# Substitutions in a nanobody against an Mrr domain protein

The target was a type IV restriction endonuclease Mrr domain-containing protein.

Target sequence: MTGYEFEHFLKTLFGKMGYRVEHTKLSGDQGADLIISKLGEKIVVQAKRQSAKINNKAIQQAVAAVKHYGADRGMVVTNSQFTRSAVELANSNNIELLNRSELQKLIGKYF

Starting nanobody sequence: QVQLQESGGGLVQAGGSLRLSCAASGNINSRNTMGWYRQAPGKEREFVAAIIYKGNAEYADSVKGRFTISRDNAKNTVYLQMNSLKPEDTAVYYCASEFLPYWGQGTQVTVSS

The two are predicted to dock like this:
């Protein structure tokens, strides 16, 4: 599955969850791949498809994207795992994380 | 493991009131949108109410003016105050947290005529 295929899949998933979904201008532009919204809340989403664990750089990118797009929250979604430092940084910066296992379970809930 | 625990259901006469609670435990993001859904026998699960972290709420048309959703962000708890209950409100009520990958056990609400 390519990075574009992963983002398209996430767009479908978030749509099933009731979100309006927009792609950013370019994938990863300003630290966000998607912008999702519902009930007047805006969330910037960074999609990471890779074998290596996601480190704190991805979290830093998501934090910056929240400010850039004027969003309420940020999110990083991966088909891999997060390092401990990434989890700690996300918790302190109010960034939602979805790893491989959580994403698979969420898919099961909505598909 | 993250768990959602619904409580406060029961048997009540039409016109009565109940207050449902949903406590979240484990590593749940307290900023997630929280909501209530319900499922009557032989029917599909339907949306009842949702509340974002900031306090904005949305309701199904069938419960507007009778139900009030609220949240205590410090306790990671969401509430559903149900007034002027009708027999058609009889259902299992489920709490949901956004991005949590499962439905809870639910709490039974039975409204007798």
């Amino acid at each position: 599955m390519t990075g574009y295929e992963f983002e398209h899949f996430l767009k479908t998933l978030f749509g099933k969850m009731g979100y309006r979904v927009e792609h950013t201008k370019l994938s990863g532009d300003q630290g966000a791949d998607l912008i999702i919204s519902k009930l007047g809340e805006k969330i910037v989403v960074q999609a990471k498809r890779q074998s290596a664990k996601i480190n704190n750089k991805a979290i830093q990118q998501a934090v910056a994207a929240v400010k850039h797009y004027g969003a309420d929250r940020g999110m990083v979604v991966t088909n891999s795992q997060f390092t401990r430092s990434a989890v700690e940084l996300a918790n302190s910066n109010n960034i939602e994380l979805l790893n491989r296992s959580e994403l698979q379970k969420l898919i099961g809930k909505y598909f | 493991q993250v768990q959602l625990q619904e409580s406060g259901g029961g048997l009540v006469q039409a016109g009565g009131s109940l207050r449902l609670s949903c406590a979240a435990s484990g590593n749940i993001n307290s900023r997630n949108t929280m909501g209530w859904y319900r499922q009557a026998p032989g029917k599909e699960r339907e949306f009842v109410a949702a509340i974002i972290y900031k306090g904005n709420a949305e309701y199904a048309d069938s419960v507007k003016g009778r139900f009030t959703i609220s949240r205590d962000n410090a306790k990671n708890t969401v509430y559903l105050q149900m007034n002027s209950l009708k027999p058609e409100d009889t259902a299992v009520y489920y709490c949901a947290s956004e991005f949590l990958p499962y439905w809870g056990q639910g709490t039974q609400v039975t409204v007798s005529s």

The site on the target centred on a hydrophobic patch that included F14, M17, Y19, I43, M75 and L98. Around it lay a stretch from K38 to E41, a polar edge including D72, R73, N94 and E96, and a helix carrying E102, K105, L106 and K109. Residues are numbered sequentially along each chain, without an antibody numbering scheme.

All structures and binding effects described here were computed, and none was measured. Each step was compared with the parent, meaning the best design up to that point.

## Step 1. R31->H, I52->Y and Y102->W

One substitution was made in each of the nanobody's three binding loops, or CDRs. Binder R31 had rested against target N94, I52 had packed against target L39, and Y102 had grazed target K109.

Predicted binding was weaker, and the starting design remained the parent. The variant could not be placed reliably on the target, and the loss could not be assigned to any one substitution.

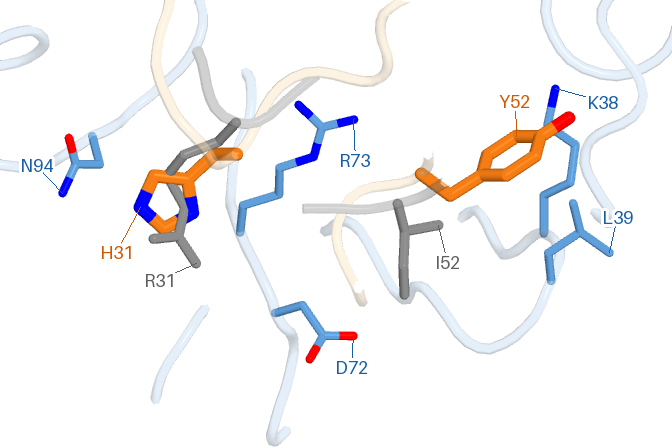
R31->H and I52->Y, with old side chains in gray and new ones in orange, beside target K38, L39, D72, R73 and N94 in blue. These views use one predicted model apiece and draw its polar contacts as dashes; some don't hold up in repeat predictions, and the text doesn't count them.

## Step 2. R31->S

Binder R31, the CDR1 residue lying against target N94, was shortened to serine.

By the model, this variant was less likely to bind. No dependable pose emerged, so it was only an inference that the long arginine had helped seat CDR1 in this parent.

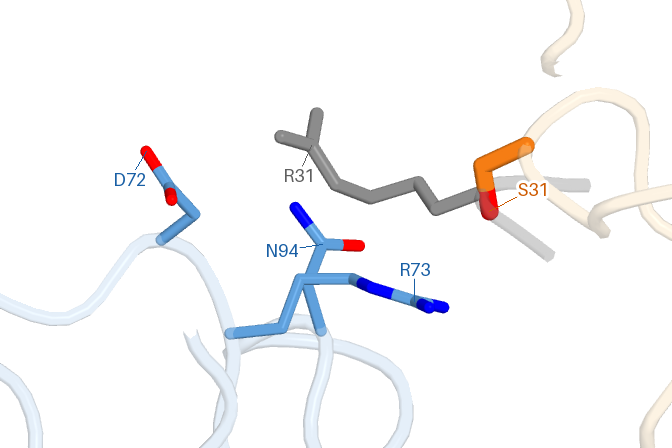
R31->S near target D72, R73 and N94.

## Step 3. E98->S

Serine replaced binder E98 in CDR3. The glutamate had packed against and hydrogen-bonded to target Y19 and formed salt bridges with target K38 and R73, while lying near the like charge of target E41.

The modelled interaction became much weaker, and its geometry was uncertain. Serine is short and uncharged, so losing the glutamate's contacts probably outweighed any relief from repulsion.

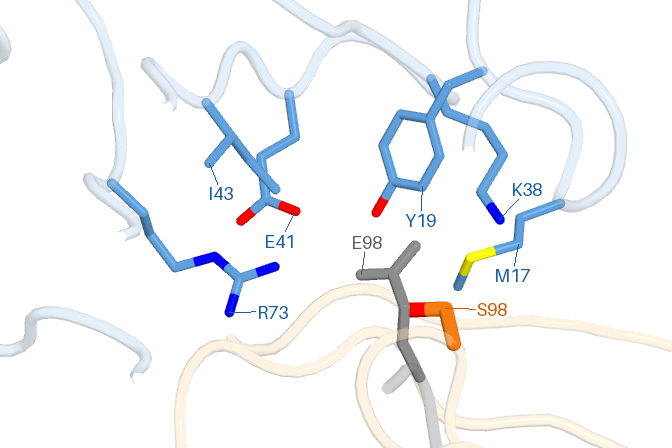
E98->S, laid onto the parent's pose, with target Y19, K38, E41 and R73.

## Step 4. Y53->W

Binder Y53 in CDR2, which had made no consistent contact with the target, was enlarged to tryptophan.

Predicted binding was about the same, and the parent was kept. W53 formed a hydrogen bond to target E41, but such a bond may gain little if it merely replaces bonds to water.

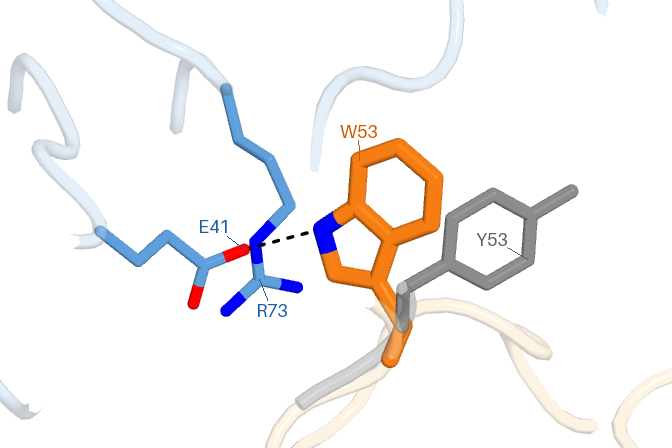
Y53->W beside target E41 and R73.

## Step 5. K54->F

Phenylalanine replaced binder K54, a CDR2 residue that had formed a salt bridge with target D72.

The substitution was expected to leave affinity essentially unchanged and was not retained. F54 only brushed target E41 and D72, suggesting that the salt bridge had contributed little.

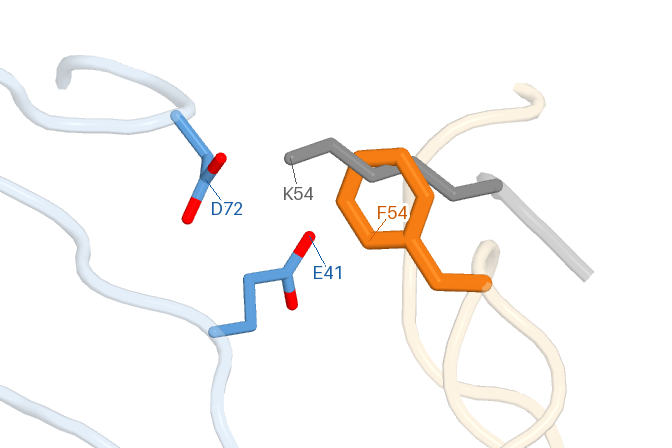
K54->F beside target E41 and D72.

## Step 6. F99->I

Binder F99 in CDR3 became isoleucine. Its ring had occupied the hydrophobic patch, touching target F14, M17, Y19, I43, M75, E96 and L98.

Predicted binding weakened, and the variant had no well-defined placement. Hydrophobicity alone seemed insufficient: a smaller, branched side chain probably could not cover the surface reached by the ring.

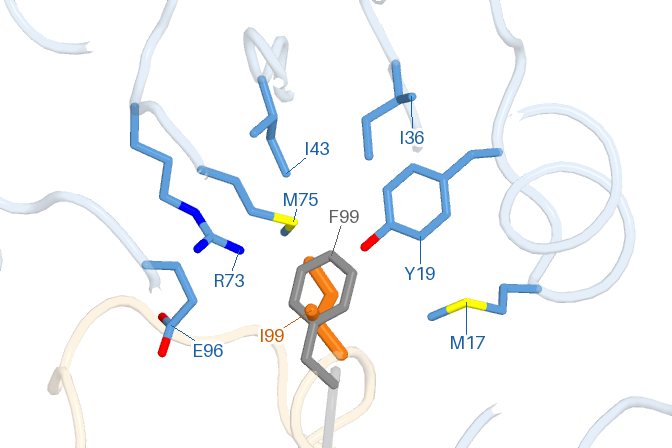
F99->I among target M17, Y19, I36, I43 and M75.

## Step 7. F99->N

The same binder phenylalanine, seated among the target's nonpolar side chains, was exchanged for asparagine.

The model again judged the variant less likely to bind and gave no reliable pose. Asparagine also lacks the broad ring, and its amide would probably have found few hydrogen-bond partners in the patch.

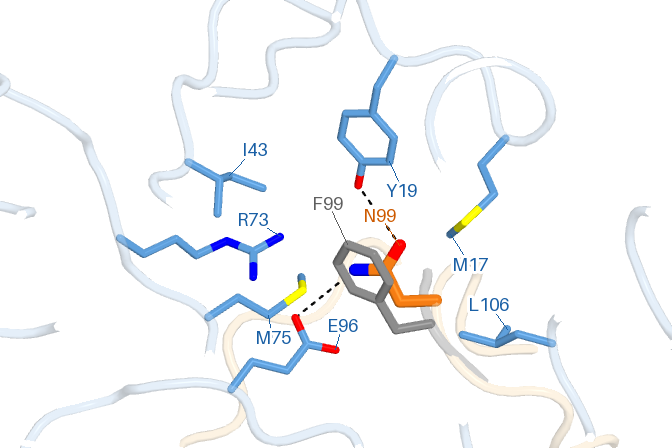
F99->N among target M17, Y19, I43, M75 and L106.

## Step 8. K54->H

Histidine was placed at binder position 54, where lysine had paired with target D72.

The modelled interaction hardly changed, so the parent stayed. H54 made only marginal contact with target D72, and binder E98 lost its salt bridge to target R73. Neither ion pair appeared essential.

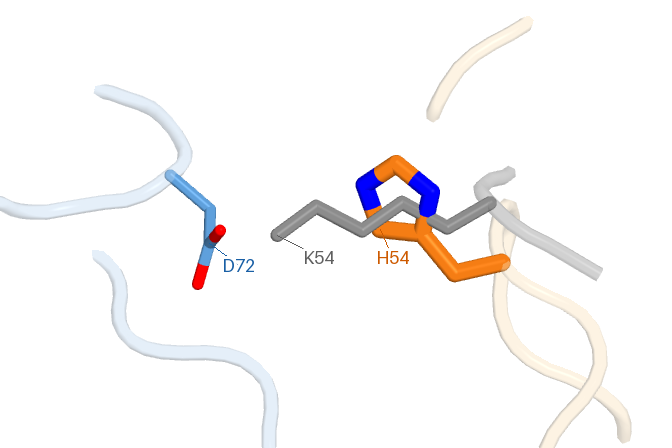
K54->H next to target D72.

## Step 9. N32->K, N56->W and E58->W

Three side chains were enlarged together. Binder N32 in CDR1 had hydrogen-bonded to target R73, while in CDR2, N56 had skimmed target L39 and E58 had packed against it.

The combination was expected to reduce affinity greatly, and no trustworthy complex was obtained. The lysine might have repelled target R73, or the tryptophans might have crowded target L39, but these possibilities were not separated.

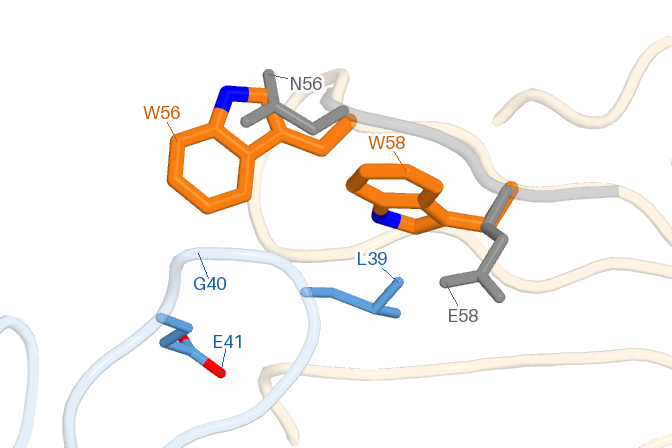
E58->W and N56->W, laid onto the parent's pose, near target L39, G40 and E41.

## Step 10. E58->M

Binder E58, which had leaned on target L39, was changed to methionine.

Predicted binding stayed level with that of the parent, which was retained. M58 also packed against target L39, while the salt bridge from binder E98 to target R73 disappeared. In this parent, position 58 apparently did not need a charge.

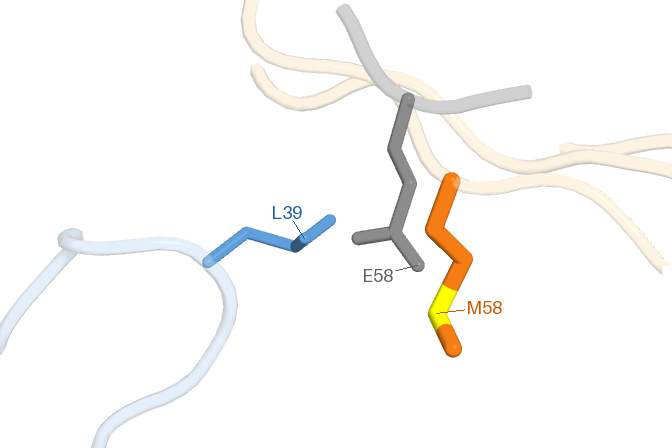
E58->M against target L39.

## Step 11. N56->F, L100->P and Y102->F

These substitutions spanned CDR2 and CDR3. Binder N56 and Y102 had lightly touched target L39 and K109, respectively, and the backbone of binder L100 had hydrogen-bonded to target K109.

By the model, the variant was about as likely to bind as the parent, and it was not carried forward. P100 packed against target E102, while F56 and F102 only grazed target L39 and K105. Binder Y37, E98 and F99 gained packing against target K109, M17 and L106, respectively, but binder N32 and E98 lost their polar links to target R73. The gains and losses may have cancelled.

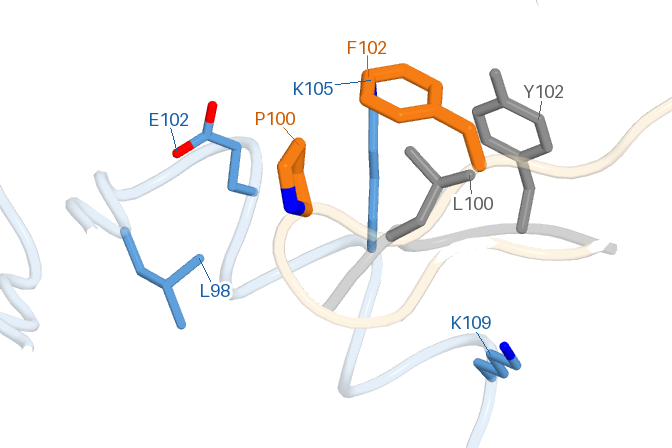
L100->P and Y102->F with target L98, E102, K105 and K109.

## Step 12. L100->T

Threonine replaced binder L100, whose contact with target K109 had been a backbone hydrogen bond.

Predicted binding was much stronger, and this variant became the parent. T100 packed against target L98 and E102. Elsewhere, binder T33 gained a hydrogen bond to target R73, I52 packed against target E41, and E58 formed a salt bridge with target K38. Binder N29 lost its hydrogen bond to target E96, and binder N32 and E98 lost their links to target R73.

Such widespread changes suggested that a compact, partly polar residue let the nanobody settle differently. Proline had also reached target E102 without a net benefit, although it has no hydroxyl group and had come with other substitutions.

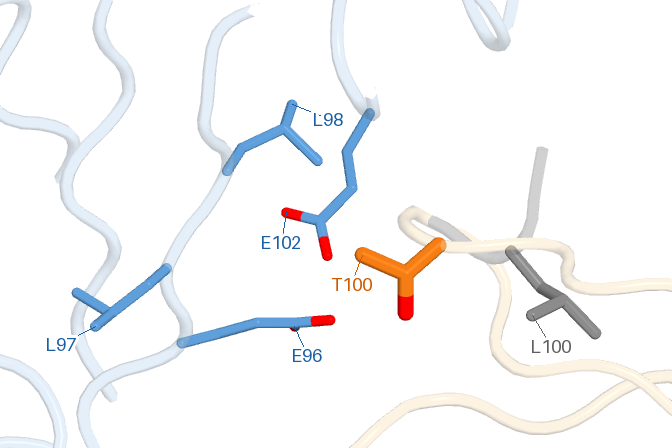
L100->T beside target E96, L97, L98 and E102.

## Step 13. R31->S

Serine was tried at binder position 31 again, now alongside T100. In this parent, R31 still lay against target N94.

The modelled interaction was far weaker, so the substitution was discarded. S31 kept the contact with target N94 and added a backbone hydrogen bond to target R73. Binder K54 gained packing against target D72, as did binder P101 against target E102 and K105. However, binder N29 lost a hydrogen bond to target N94, and T100 no longer packed against target E102. This exchange did not readily explain so large a loss.

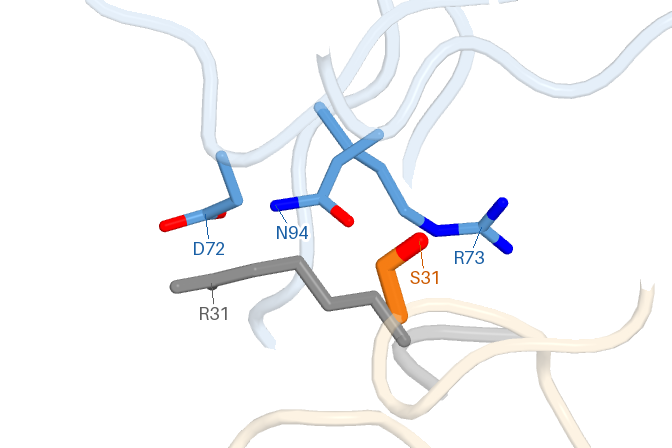
R31->S with target D72, R73 and N94.

## Step 14. N56->H, E58->A and F99->E

Three contacting residues changed at once. Binder N56 had hydrogen-bonded to the backbone of target L39, E58 had paired with target K38 and touched L39, and binder F99 had covered the hydrophobic patch.

This variant was much less likely to bind, by the model, and its position was unresolved. Burying a carboxylate in place of F99 was a plausible cause, consistent with steps 6 and 7, though the CDR2 substitutions could have contributed.

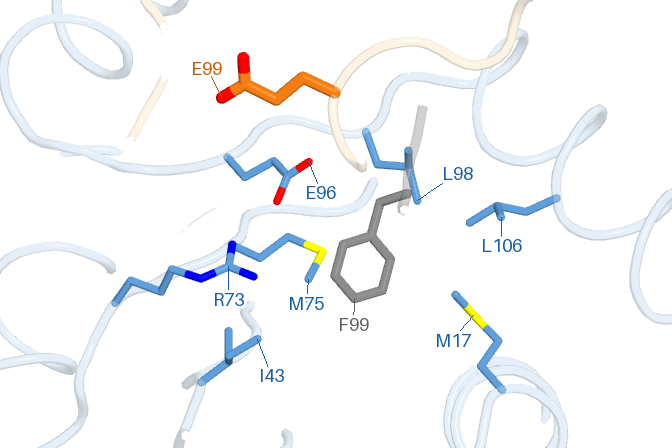
F99->E, laid onto the parent's pose, among target M17, I43, M75, E96 and L98.

## Step 15. E98->K

Lysine reversed the charge at binder position 98. The glutamate had packed against target M17 and Y19, hydrogen-bonded to that tyrosine, and formed a salt bridge with target K38.

A large reduction in affinity was predicted, with no convincing pose. Lysine probably turned attraction to target K38 into repulsion. Together with step 3, this pointed to a need for the carboxylate.

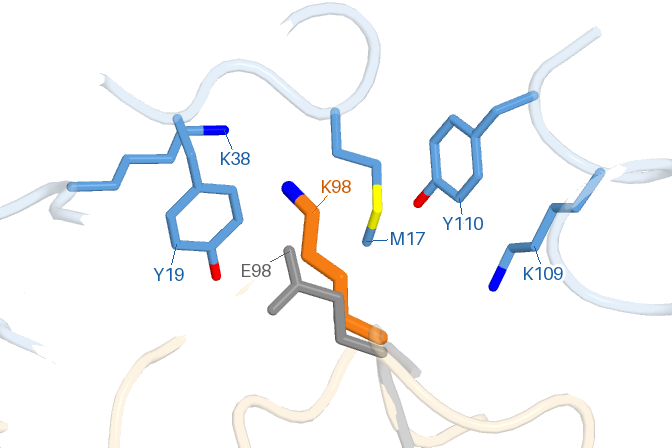
E98->K with target M17, Y19, K38, K109 and Y110.

## Step 16. R31->S, I52->V and P101->L

Each CDR received a substitution. Binder R31 had contacted target N94, I52 had packed against target L39 and E41, and P101 had only just reached target L106.

Together, the substitutions were expected to enhance affinity, and all three entered the new parent. L101 lay along the target helix against K105, L106 and K109. V52 kept the isoleucine's partners, and S31 made the same contacts as in step 13. Binder N29 shifted its hydrogen bond from target N94 to the backbone of target I95. Binder Y53 gained a backbone hydrogen bond to target E41 and packing against target N94, while binder E58 lost its salt bridge to target K38.

Leucine suits a surface built from another leucine and the aliphatic stems of lysines, so this packing may have helped. No variant isolated it, however, and R31->S, unfavorable alone, might have been either useful or merely tolerated here.

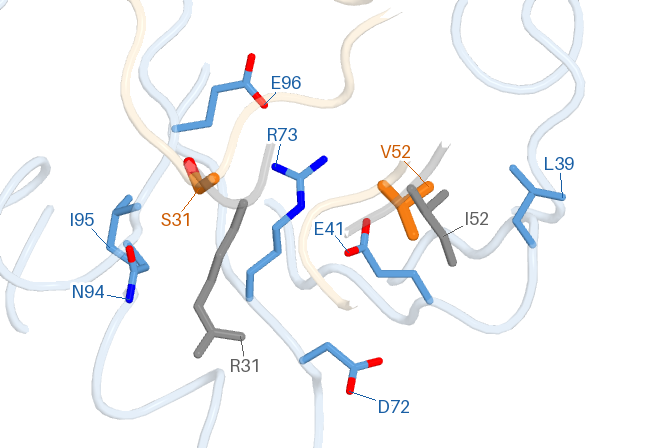
R31->S and I52->V with target L39, E41, R73, N94 and I95.

## Step 17. N32->S

Binder N32 was shortened to serine. In this parent, the asparagine had both packed against and hydrogen-bonded to target E96.

The modelled interaction grew stronger, and S32 was carried forward. It kept the hydrogen bond to target E96, while binder K54 lost a backbone hydrogen bond to target E41. No added contact explained the gain; perhaps serine made the bond with less crowding.

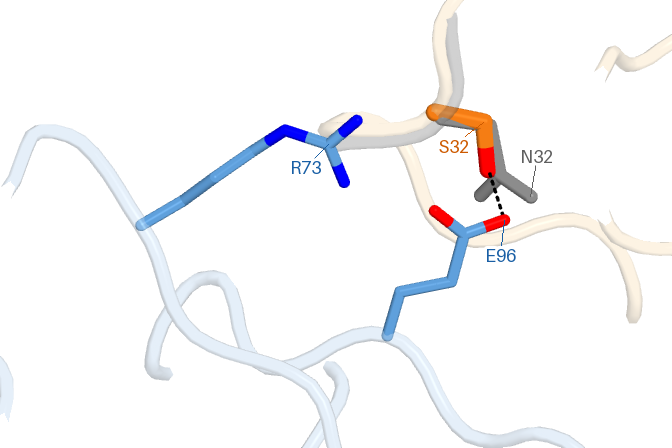
N32->S near target R73 and E96.

## Step 18. V52->W

Tryptophan replaced binder V52, which had sat against target L39 and E41.

Predicted binding was much weaker, and valine was kept. W52 hydrogen-bonded to target Y19 and packed against target K38, L39 and E41. However, binder K54 lost its hydrogen bond to the backbone of target G40, and binder N56 and E58 lost their packing against target L39. The bulky ring seemed to gain its own contacts by displacing the rest of CDR2.

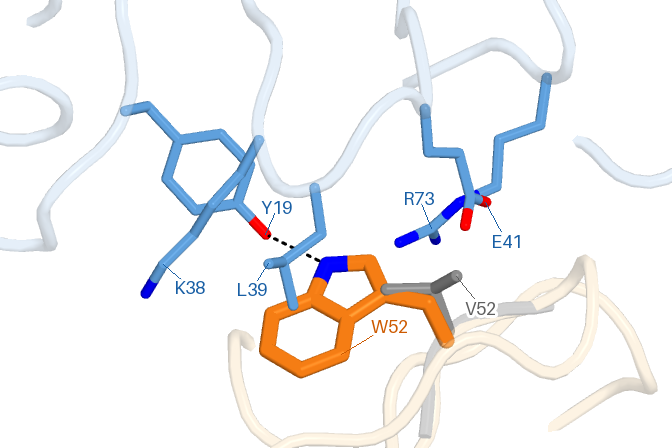
V52->W among target Y19, K38, L39, E41 and R73.

## The resulting design

The best design came from step 17 and carried R31->S, N32->S, I52->V, L100->T and P101->L. Its predicted binding was much stronger than that of the starting nanobody, and its interface was modelled with confidence.

Final nanobody sequence: QVQLQESGGGLVQAGGSLRLSCAASGNINSSSTMGWYRQAPGKEREFVAAIVYKGNAEYADSVKGRFTISRDNAKNTVYLQMNSLKPEDTAVYYCASEFTLYWGQGTQVTVSS

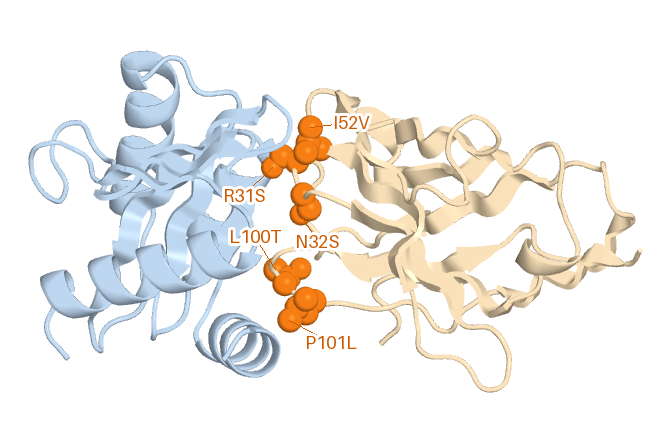
The final complex, with the target in pale blue, the binder in pale orange and the side chains that differ from the start as orange spheres.

## What the predictions favored

The predictions favored an interface anchored by CDR3. Binder F99 supplied an aromatic ring for the hydrophobic patch, and E98 supplied a carboxylate for target Y19 and K38. Compact threonine at binder position 100 gave the clearest single gain. Leucine at 101 covered the target helix, although its support came only from a combined step.

Around this anchor, modest side chains were preferred: serine at binder position 32 to bond with target E96, and valine or isoleucine at 52 against target L39 and E41. Serine at 31 was favored only in company with V52 and L101. Binder positions 53, 54 and 58 tolerated the single substitutions tried but gained nothing evident from them.

The predictions argued against smaller or polar replacements for binder F99, removal or reversal of the charge at 98, and a bulky aromatic at 52, where added contacts came at the expense of neighboring residues.